# Swapping residues in an antibody against a nucleoside phosphorylase

The target was pyrimidine/purine nucleoside phosphorylase from Polynucleobacter necessarius.

Target sequence: MPNGVRKSVGVVLSSTLRFDISTKEIMEVVDGTAFVSIKGAPEQECNAGQSWEVEKGGYFIIRAEQPLHYVCRFE

Starting antibody Fv, numbered sequentially along each chain: VH: EVQLVESGGGLVQPGGSLRLSCAASGFTLDDVQMHWVRQAPGQGLEWVAYILTAFGITSYADSVKGRFTISADTSKNTAYLQMNSLRAEDTAVYYCAREDGWMTEDGQPEIKVYWGQGTLVTVSS VL: DIQMTQSPSSLSASVGDRVTITCRASQSIYSYVAWYQQKPGKAPKLLIYSHTKLYSGVPSRFSGSRSGTDFTLTISSLQPEDFATYYCQQKYLKTQLYTFGQGTKVEIK

Structure prediction before any mutation:
């Protein structure tokens, strides 16, 4: 079963990068703003309290203009 | 296995044009960050340009703005650097590089960087 | 606008010495710093990214640190294979620009 109850916190210091996902993840912004494109879709602005989800084997691109703090939940 | 192979370098006169290619294998150029970095003989590294292929977002060093254009053709899995109005100071080995991110199982961001072998451009009359 | 100053430009050291190389960012609080090693005739090799993170396959004698706008690469015990030129690289988020430091040539005595 996935590690859905397991949580991780992290910081994206600054980048526009593609991130490939090895385990289904739900990403929630804690502080900062993420401009997220999921698998080539149009960029979405995600502010504190907003989240996105990516399946195993998927990817997303984050553009962050400031350090971004997030919580990641695993399934 | 990820590989980047540059080609298209050579001797060109000042004011001339040249197009460099960076052929990618082991991955697709969909939604990736590609760079060109150059190094003049006996000198340090100079970043030249990048492209984020997902959005066609590009950025250029001041020294090449208006003269160089970075692009990608995902159907050919190849990135390009179009160099126009070449000057003697553009003489260098040109490297392409790819920068990727990876989210670990612990939710921590990591990066991976790949470099080509370089191709020499000589601008001389 | 944003400048990167790397020092020293060169240094000589013996095997086993601790070596420290510094890059100073001028005014940016949105810098992402990486460190590269380059040997003659070869493409650069990434050592440290995100200021302090060790790249895969890089020996643990390499470390990176940050203090304010000063970024430091440290080689805790210099080895013969560490003869090379080292570059810091900054990414400036708001302008999406990248800049390398001028380089530090490390020579083995």
């Amino acid at each position: 079963m996935p590690n859905g109850v397991r949580k991780s916190v992290g910081v994206v210091l600054s980048s526009t990068l593609r991130f490939d996902i090895s385990t289904k993840e739900i990403m929630e912004v804690v502080d900062g703003t993420a401009f997220v494109s999921i698998k080539g879709a149009p960029e979405q602005e995600c502010n504190a309290g907003q989240s996105w989800e990516v399946e195993k084997g998927g990817y997303f691109i984050i553009r962050a203009e400031q350090p971004l703090h997030y919580v990641c939940r695993f399934e | 296995e990820v590989q980047l192979v540059e080609s298209g370098g050579g001797l060109v006169q000042p004011g001339g044009s040249l197009r460099l290619s960076c052929a990618a294998s082991g991955f697709t150029l969909d939604d990736v960050q590609m760079h060109w970095v150059r190094q003049a003989p006996g000198q340090g590294l100079e970043w030249v340009a990048y492209i984020l292929t997902a959005f066609g977002i590009t950025s250029y060093a001041d020294s090449v703005k208006g003269r160089f254009t970075i692009s990608a053709d995902t159907s050919k899995n190849t990135a390009y650097l179009q160099m126009n109005s070449l000057r003697a100071e553009d003489t260098a080995v040109y490297y392409c590089a790819r920068e990727d991110g990876w989210m670990t199982e612990d939710g921590q961001p990591e990066i991976k960087v790949y470099w080509g072998q370089g191709t020499l451009v000589t601008v001389s009359s | 606008d944003i400048q990167m100053t790397q020092s020293p430009s060169s240094l000589s050291a013996s095997v086993g010495d601790r070596v420290t190389i510094t890059c100073r960012a001028s005014q940016s609080i949105y810098s992402y710093v990486a460190w590269y090693q380059q040997k003659p005739g070869k493409a650069p090799k990434l050592l440290i990214y995100s200021h302090t993170k060790l790249y895969s396959g890089v020996p643990s004698r390499f470390s990176g640190s940050r203090s304010g706008t000063d970024f430091t690469l440290t080689i805790s015990s210099l080895q013969p294979e560490d003869f090379a030129t080292y570059y810091c690289q900054q990414k400036y988020l708001k302008t999406q620009l990248y800049t390398f430091g001028q380089g530090t040539k490390v020579e083995i005595k």

All structures and effects on binding were a prediction model's presumably sensible estimates, and none was measured.

## Design 1: light-chain L93N

Light-chain L93, in CDR-L3, rested against target S15, E65 and Q66. With asparagine there, the design underperformed the starting antibody in silico, and the swap was dropped. No reliable binding pose emerged, so contacts could not explain the result.

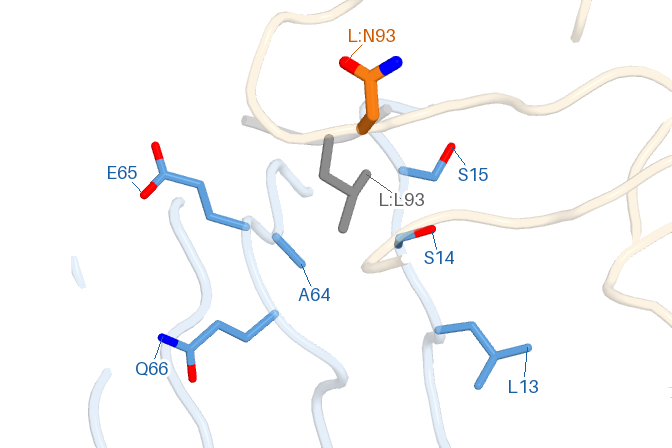
Light-chain L93N, overlaid on the earlier pose near target S15, E65 and Q66, with the old side chain gray, the new one orange and target residues blue. Only one of the repeated predictions is pictured each time, with dashes for its possible hydrogen bonds; the text counts only contacts that most of the models share.

## Design 2: heavy-chain F55H and P109E

Heavy-chain F55, in CDR-H2, lay against target S37 and E43, while heavy-chain P109, in CDR-H3, touched target F19. The pair was superior by the score, and this design became the current lead.

The pose shifted. Heavy-chain H55 added a hydrogen bond to target S37, and heavy-chain E109 bonded to the backbone of target L13 and S14 and to the S14 side chain. Elsewhere, CDR-H3 gained packing against target R18 but lost contacts with Y70. Glutamate suits exposed backbone amides and may have anchored the new pose, though neither swap was tested alone.

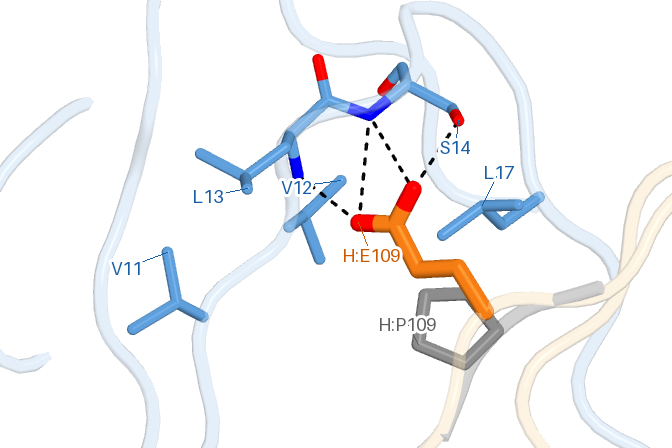
Heavy-chain P109E near target L13, S14 and L17, with the old binder overlaid on the new pose.

## Design 3: heavy-chain W102P and M103H

In CDR-H3, heavy-chain W102 leaned on target R18, while heavy-chain M103 paired backbones with R18 and touched target F19. The variant was expected to be a much weaker binder and was discarded. It could not be placed with confidence. Proline may have distorted the backbone pairing, or histidine may have suited the nonpolar contact poorly.

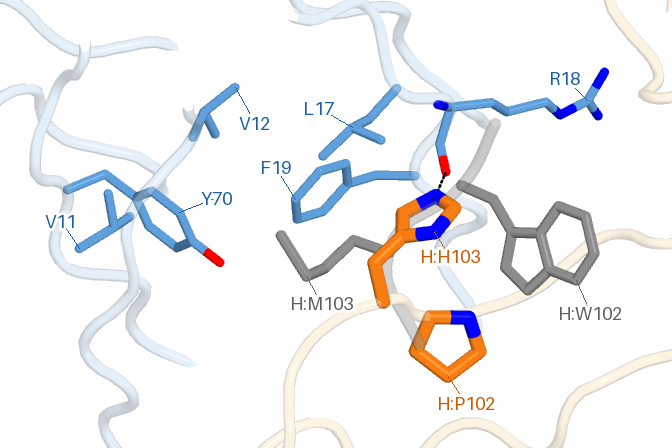
Heavy-chain W102P and M103H near target L17, R18 and F19.

## Design 4: light-chain Y32R

Light-chain Y32, in CDR-L1, touched target L13 and S14 and hydrogen-bonded to their backbone. Arginine outperformed it in silico and joined the current lead. It kept the packing without those bonds, and light-chain K91 lost its bond to target S15, so the contacts did not explain the gain.

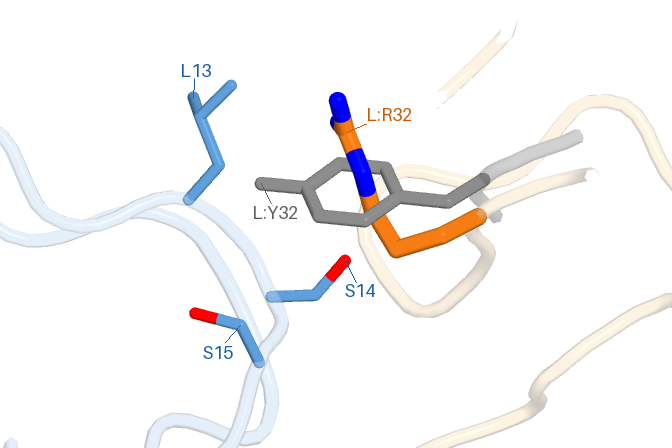
Light-chain Y32R beside target L13, S14 and S15.

## Design 5: light-chain L93N

Light-chain L93 now lay against target S14, S15 and E65. This time asparagine was expected to give a stronger binder, and it was kept.

Light-chain N93 formed hydrogen bonds to target T16 and the backbone of target S15 and A64. The swap had been unfavorable in the starting antibody, so the intervening changes had probably brought these partners within reach of its amide. A swap's value can depend on the surrounding design.

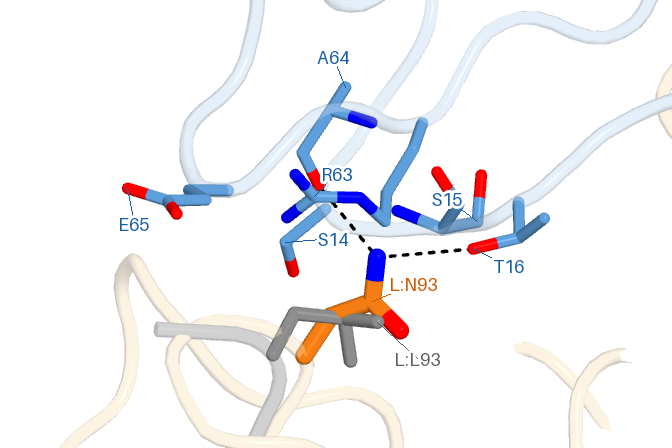
Light-chain L93N among target S15, T16 and A64.

## Design 6: light-chain Y30Q

Light-chain Y30, in CDR-L1, touched target Q66 and made a backbone hydrogen bond with target S14. Glutamine was about level by the score, and tyrosine stayed. Light-chain Q30 bonded to target Q66 and touched P67, and light-chain Y92 gained contacts, while light-chain R32 left target L13. Gains and losses apparently cancelled.

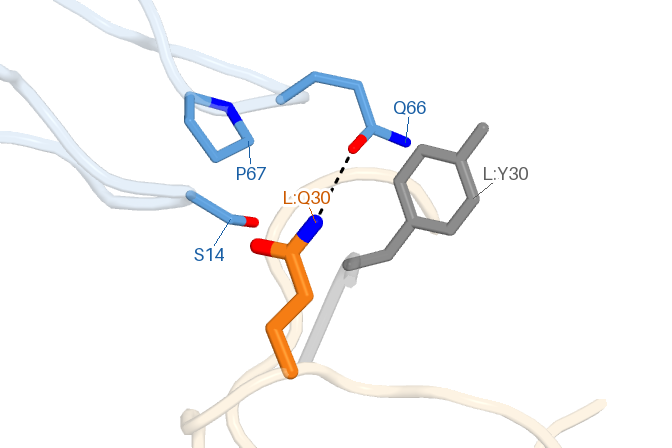
Light-chain Y30Q near target S14, Q66 and P67, with the old binder overlaid on the new pose.

## Design 7: heavy-chain Q33L and M103Q

Heavy-chain Q33, in CDR-H1, touched target T16, and heavy-chain M103 still met target R18 and F19. This design was far inferior by the score and was set aside. No dependable pose was found. Removing an amide from the first site or adding one at the second could each have been responsible.

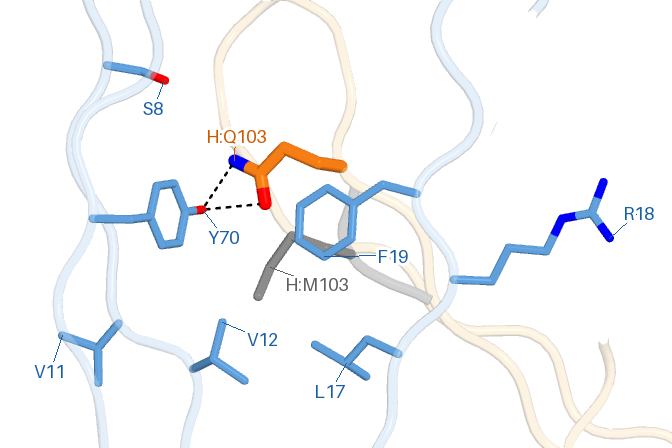
Heavy-chain M103Q near target R18, F19 and Y70.

## Design 8: heavy-chain H55F and light-chain Y30K

Heavy-chain H55 hydrogen-bonded to target S37, and light-chain Y30 contacted target S14 and Q66. Together the swaps underperformed in silico, and neither was retained.

Heavy-chain F55 spread across target F35, S37, E43, I61 and R63, while light-chain K30 only grazed target S14. The broader packing may not have repaid the lost hydrogen bond or tyrosine contacts, but the effects could not be separated.

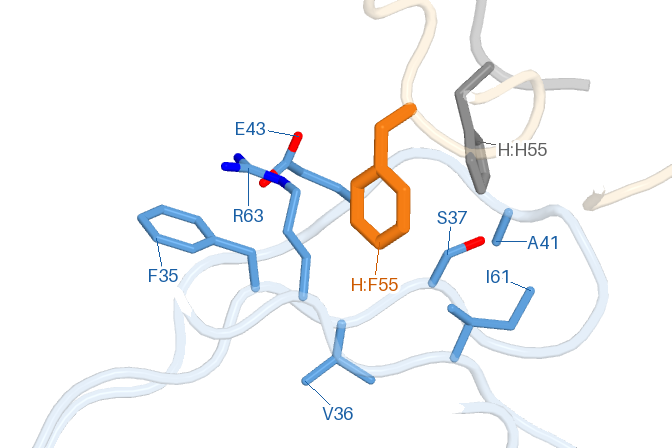
Heavy-chain H55F near target F35, S37, E43, I61 and R63.

## Design 9: heavy-chain Q33E

Heavy-chain Q33 sat against target T16. The glutamate version was expected to be a weaker binder, so glutamine remained. The contact itself persisted, leaving the cause unclear. One possibility was the cost of partly burying a charge without a partner.

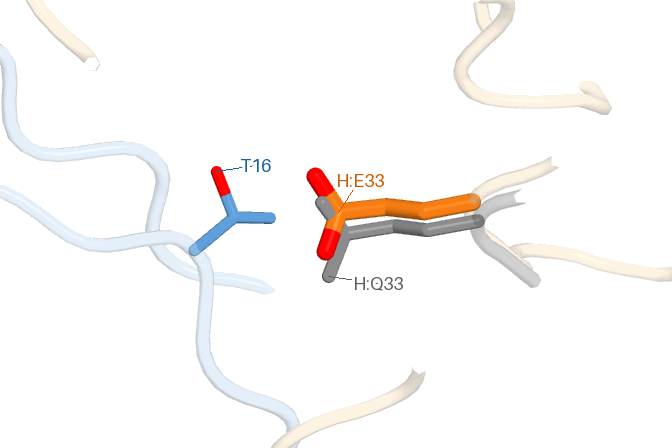
Heavy-chain Q33E beside target T16.

## Design 10: heavy-chain D31E

Heavy-chain D31, in CDR-H1, hydrogen-bonded to target Y59 and the G40 backbone, and touched target Y59 and I61. Superior by the score, the glutamate design became the current lead.

Heavy-chain E31 kept the contacts with target Y59 and I61 but not G40, and heavy-chain H55 lost its bond to target S37. The longer side chain may have reached its partner with less strain, although no new contact accounted for the gain.

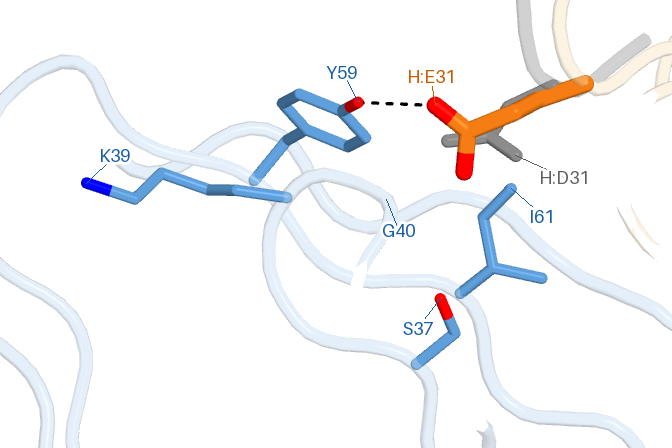
Heavy-chain D31E near target G40, Y59 and I61.

## Design 11: heavy-chain G101R and light-chain Y30F

Heavy-chain G101, in CDR-H3, paired backbones with target R18, and light-chain Y30 now lay over target Q66 and P67. The combination underperformed badly in silico and was dropped.

Light-chain F30 preserved the ring's contacts. Heavy-chain R101 kept the backbone bond and pressed on target L17, while heavy-chain E109 lost its hold on target L13. Crowding by arginine was a plausible cause, though it was not isolated.

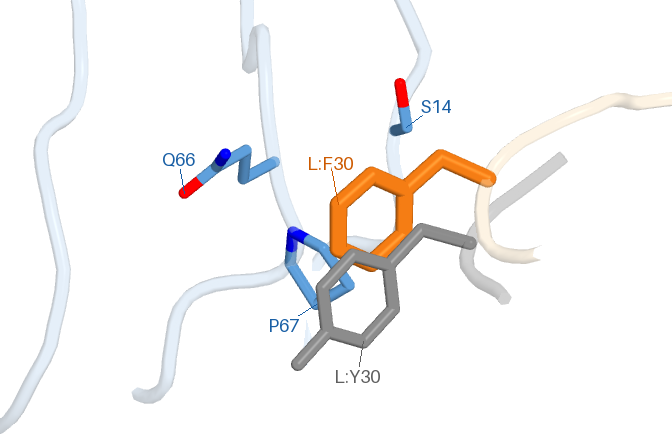
Light-chain Y30F near target S14, Q66 and P67.

## Design 12: heavy-chain L52N

Heavy-chain L52, in CDR-H2, only brushed target T16. Asparagine was expected to make a much weaker binder, and leucine stayed.

The new residue was equally peripheral. Heavy-chain H55 gained packing, but heavy-chain E109 lost a bond it now made to target S15. Direct contacts explained little; leucine may have supported the shape of the neighboring loops.

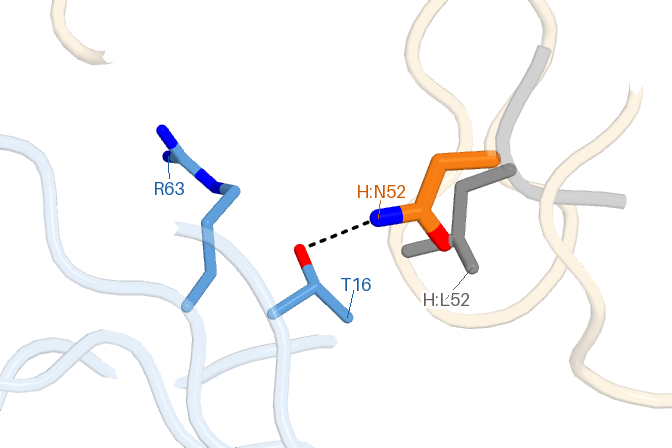
Heavy-chain L52N near target T16 and R63.

## Design 13: heavy-chain Q33V

Heavy-chain Q33 still rested on target T16. By the score, valine was far inferior, and the current lead stood.

Valine also touched target T16, but light-chain N93 lost its bonds to T16 and the target S15 backbone, and heavy-chain E109 lost its bond to S15. Considered alongside the glutamate and leucine designs, this suggested that a long, neutral, polar side chain best supported the nearby hydrogen bonds.

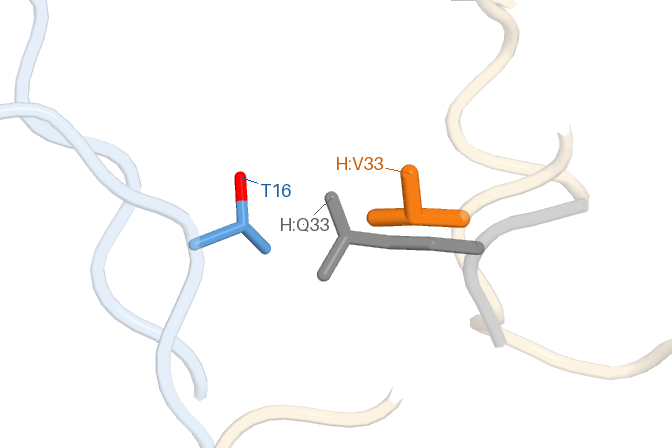
Heavy-chain Q33V beside target T16.

## Design 14: light-chain R32G

In the current lead, light-chain R32 touched target L13 and hydrogen-bonded to target S15. Glycine underperformed in silico and was not adopted. It made no consistent target contact, and light-chain Y30 slipped off target Q66. Arginine probably supplied reach and helped position the rest of CDR-L1.

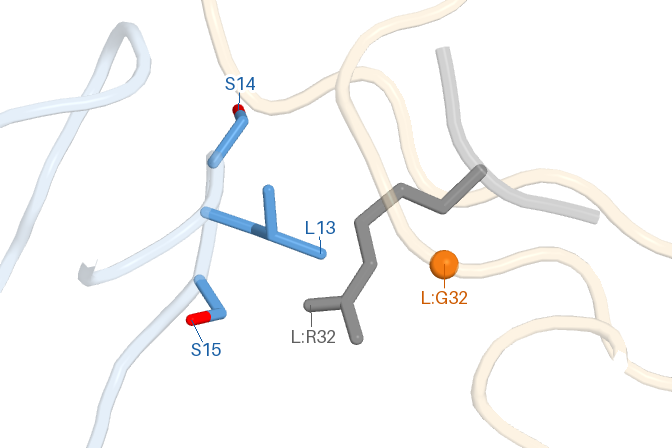
Light-chain R32G near target L13, S14 and S15.

## Design 15: heavy-chain H55D

Heavy-chain H55 now made only glancing contact with target S37, E43 and I61. A much weaker binder was expected with aspartate, so histidine was retained.

Heavy-chain D55 sat against target E43, where like charges probably repelled each other. Heavy-chain E31 gained a salt bridge to target R18, but contacts with target S14, S15 and T16 were lost. Even a lightly engaged position could be sensitive to charge.

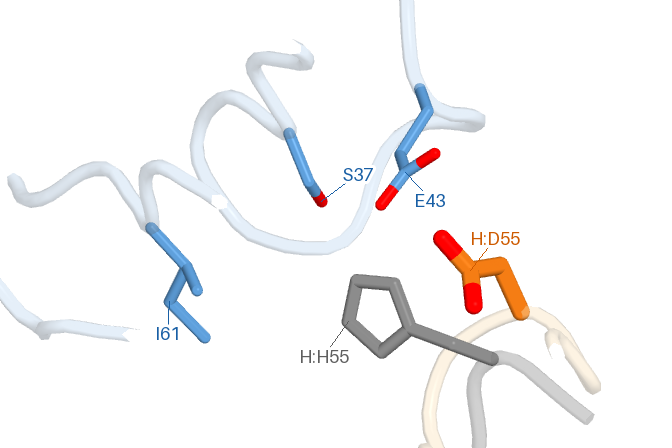
Heavy-chain H55D near target S37, E43 and I61.

## Design 16: light-chain Y30N and N93S

Light-chain Y30 covered target Q66 and P67, while light-chain N93 hydrogen-bonded with target S14, S15, T16 and A64. The double swap proved far inferior by the score and was rejected.

Light-chain N30 touched only target P67. Light-chain S93 still touched target S14 but bonded only to the target A64 backbone. Serine was probably too short to replace the amide, though losing the ring may also have mattered.

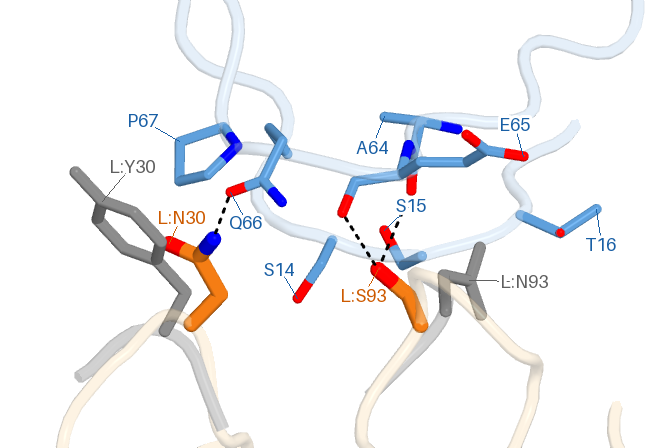
Light-chain Y30N and N93S near target S14, S15, T16, A64, Q66 and P67.

## The final antibody and what the target favored

Design 10 was the best overall and was expected to be a much stronger binder than the starting antibody. It carried heavy-chain D31E, F55H and P109E with light-chain Y32R and L93N, and its interface was predicted with confidence.

Final sequence: VH: EVQLVESGGGLVQPGGSLRLSCAASGFTLDEVQMHWVRQAPGQGLEWVAYILTAHGITSYADSVKGRFTISADTSKNTAYLQMNSLRAEDTAVYYCAREDGWMTEDGQEEIKVYWGQGTLVTVSS VL: DIQMTQSPSSLSASVGDRVTITCRASQSIYSRVAWYQQKPGKAPKLLIYSHTKLYSGVPSRFSGSRSGTDFTLTISSLQPEDFATYYCQQKYNKTQLYTFGQGTKVEIK

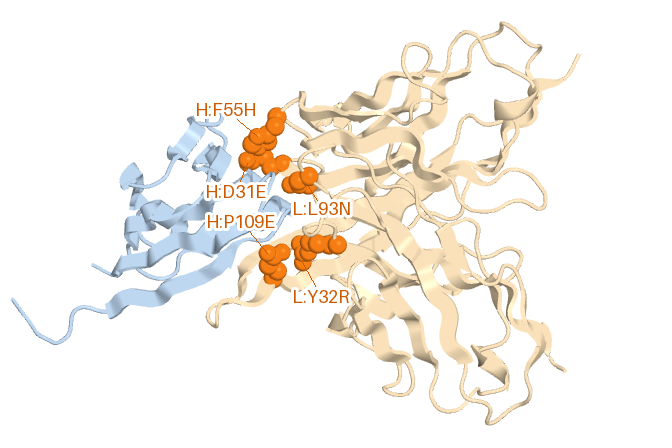
The whole final complex, with the target pale blue, the binder pale orange and side chains that differ from the start as orange spheres.

The predictions favored polar side chains able to reach the target stretch from L13 to T16: glutamate at heavy-chain 109, neutral glutamine at heavy-chain 33, arginine at light-chain 32 and, in the shifted pose, asparagine at light-chain 93. They also favored keeping heavy-chain G101, W102 and M103, which combined backbone pairing with packing at target R18 and F19. At the edges, glutamate suited heavy-chain 31 beside target Y59 and I61, while light-chain 30 accepted tyrosine or glutamine near target Q66.

The predictions disfavored an acid at heavy-chain 55 near target E43, glutamate or valine at heavy-chain 33, asparagine in place of heavy-chain L52, and removal of the light-chain R32 side chain. Altering heavy-chain 101 to 103 or shortening light-chain N93 also looked risky, although that evidence came only from paired swaps.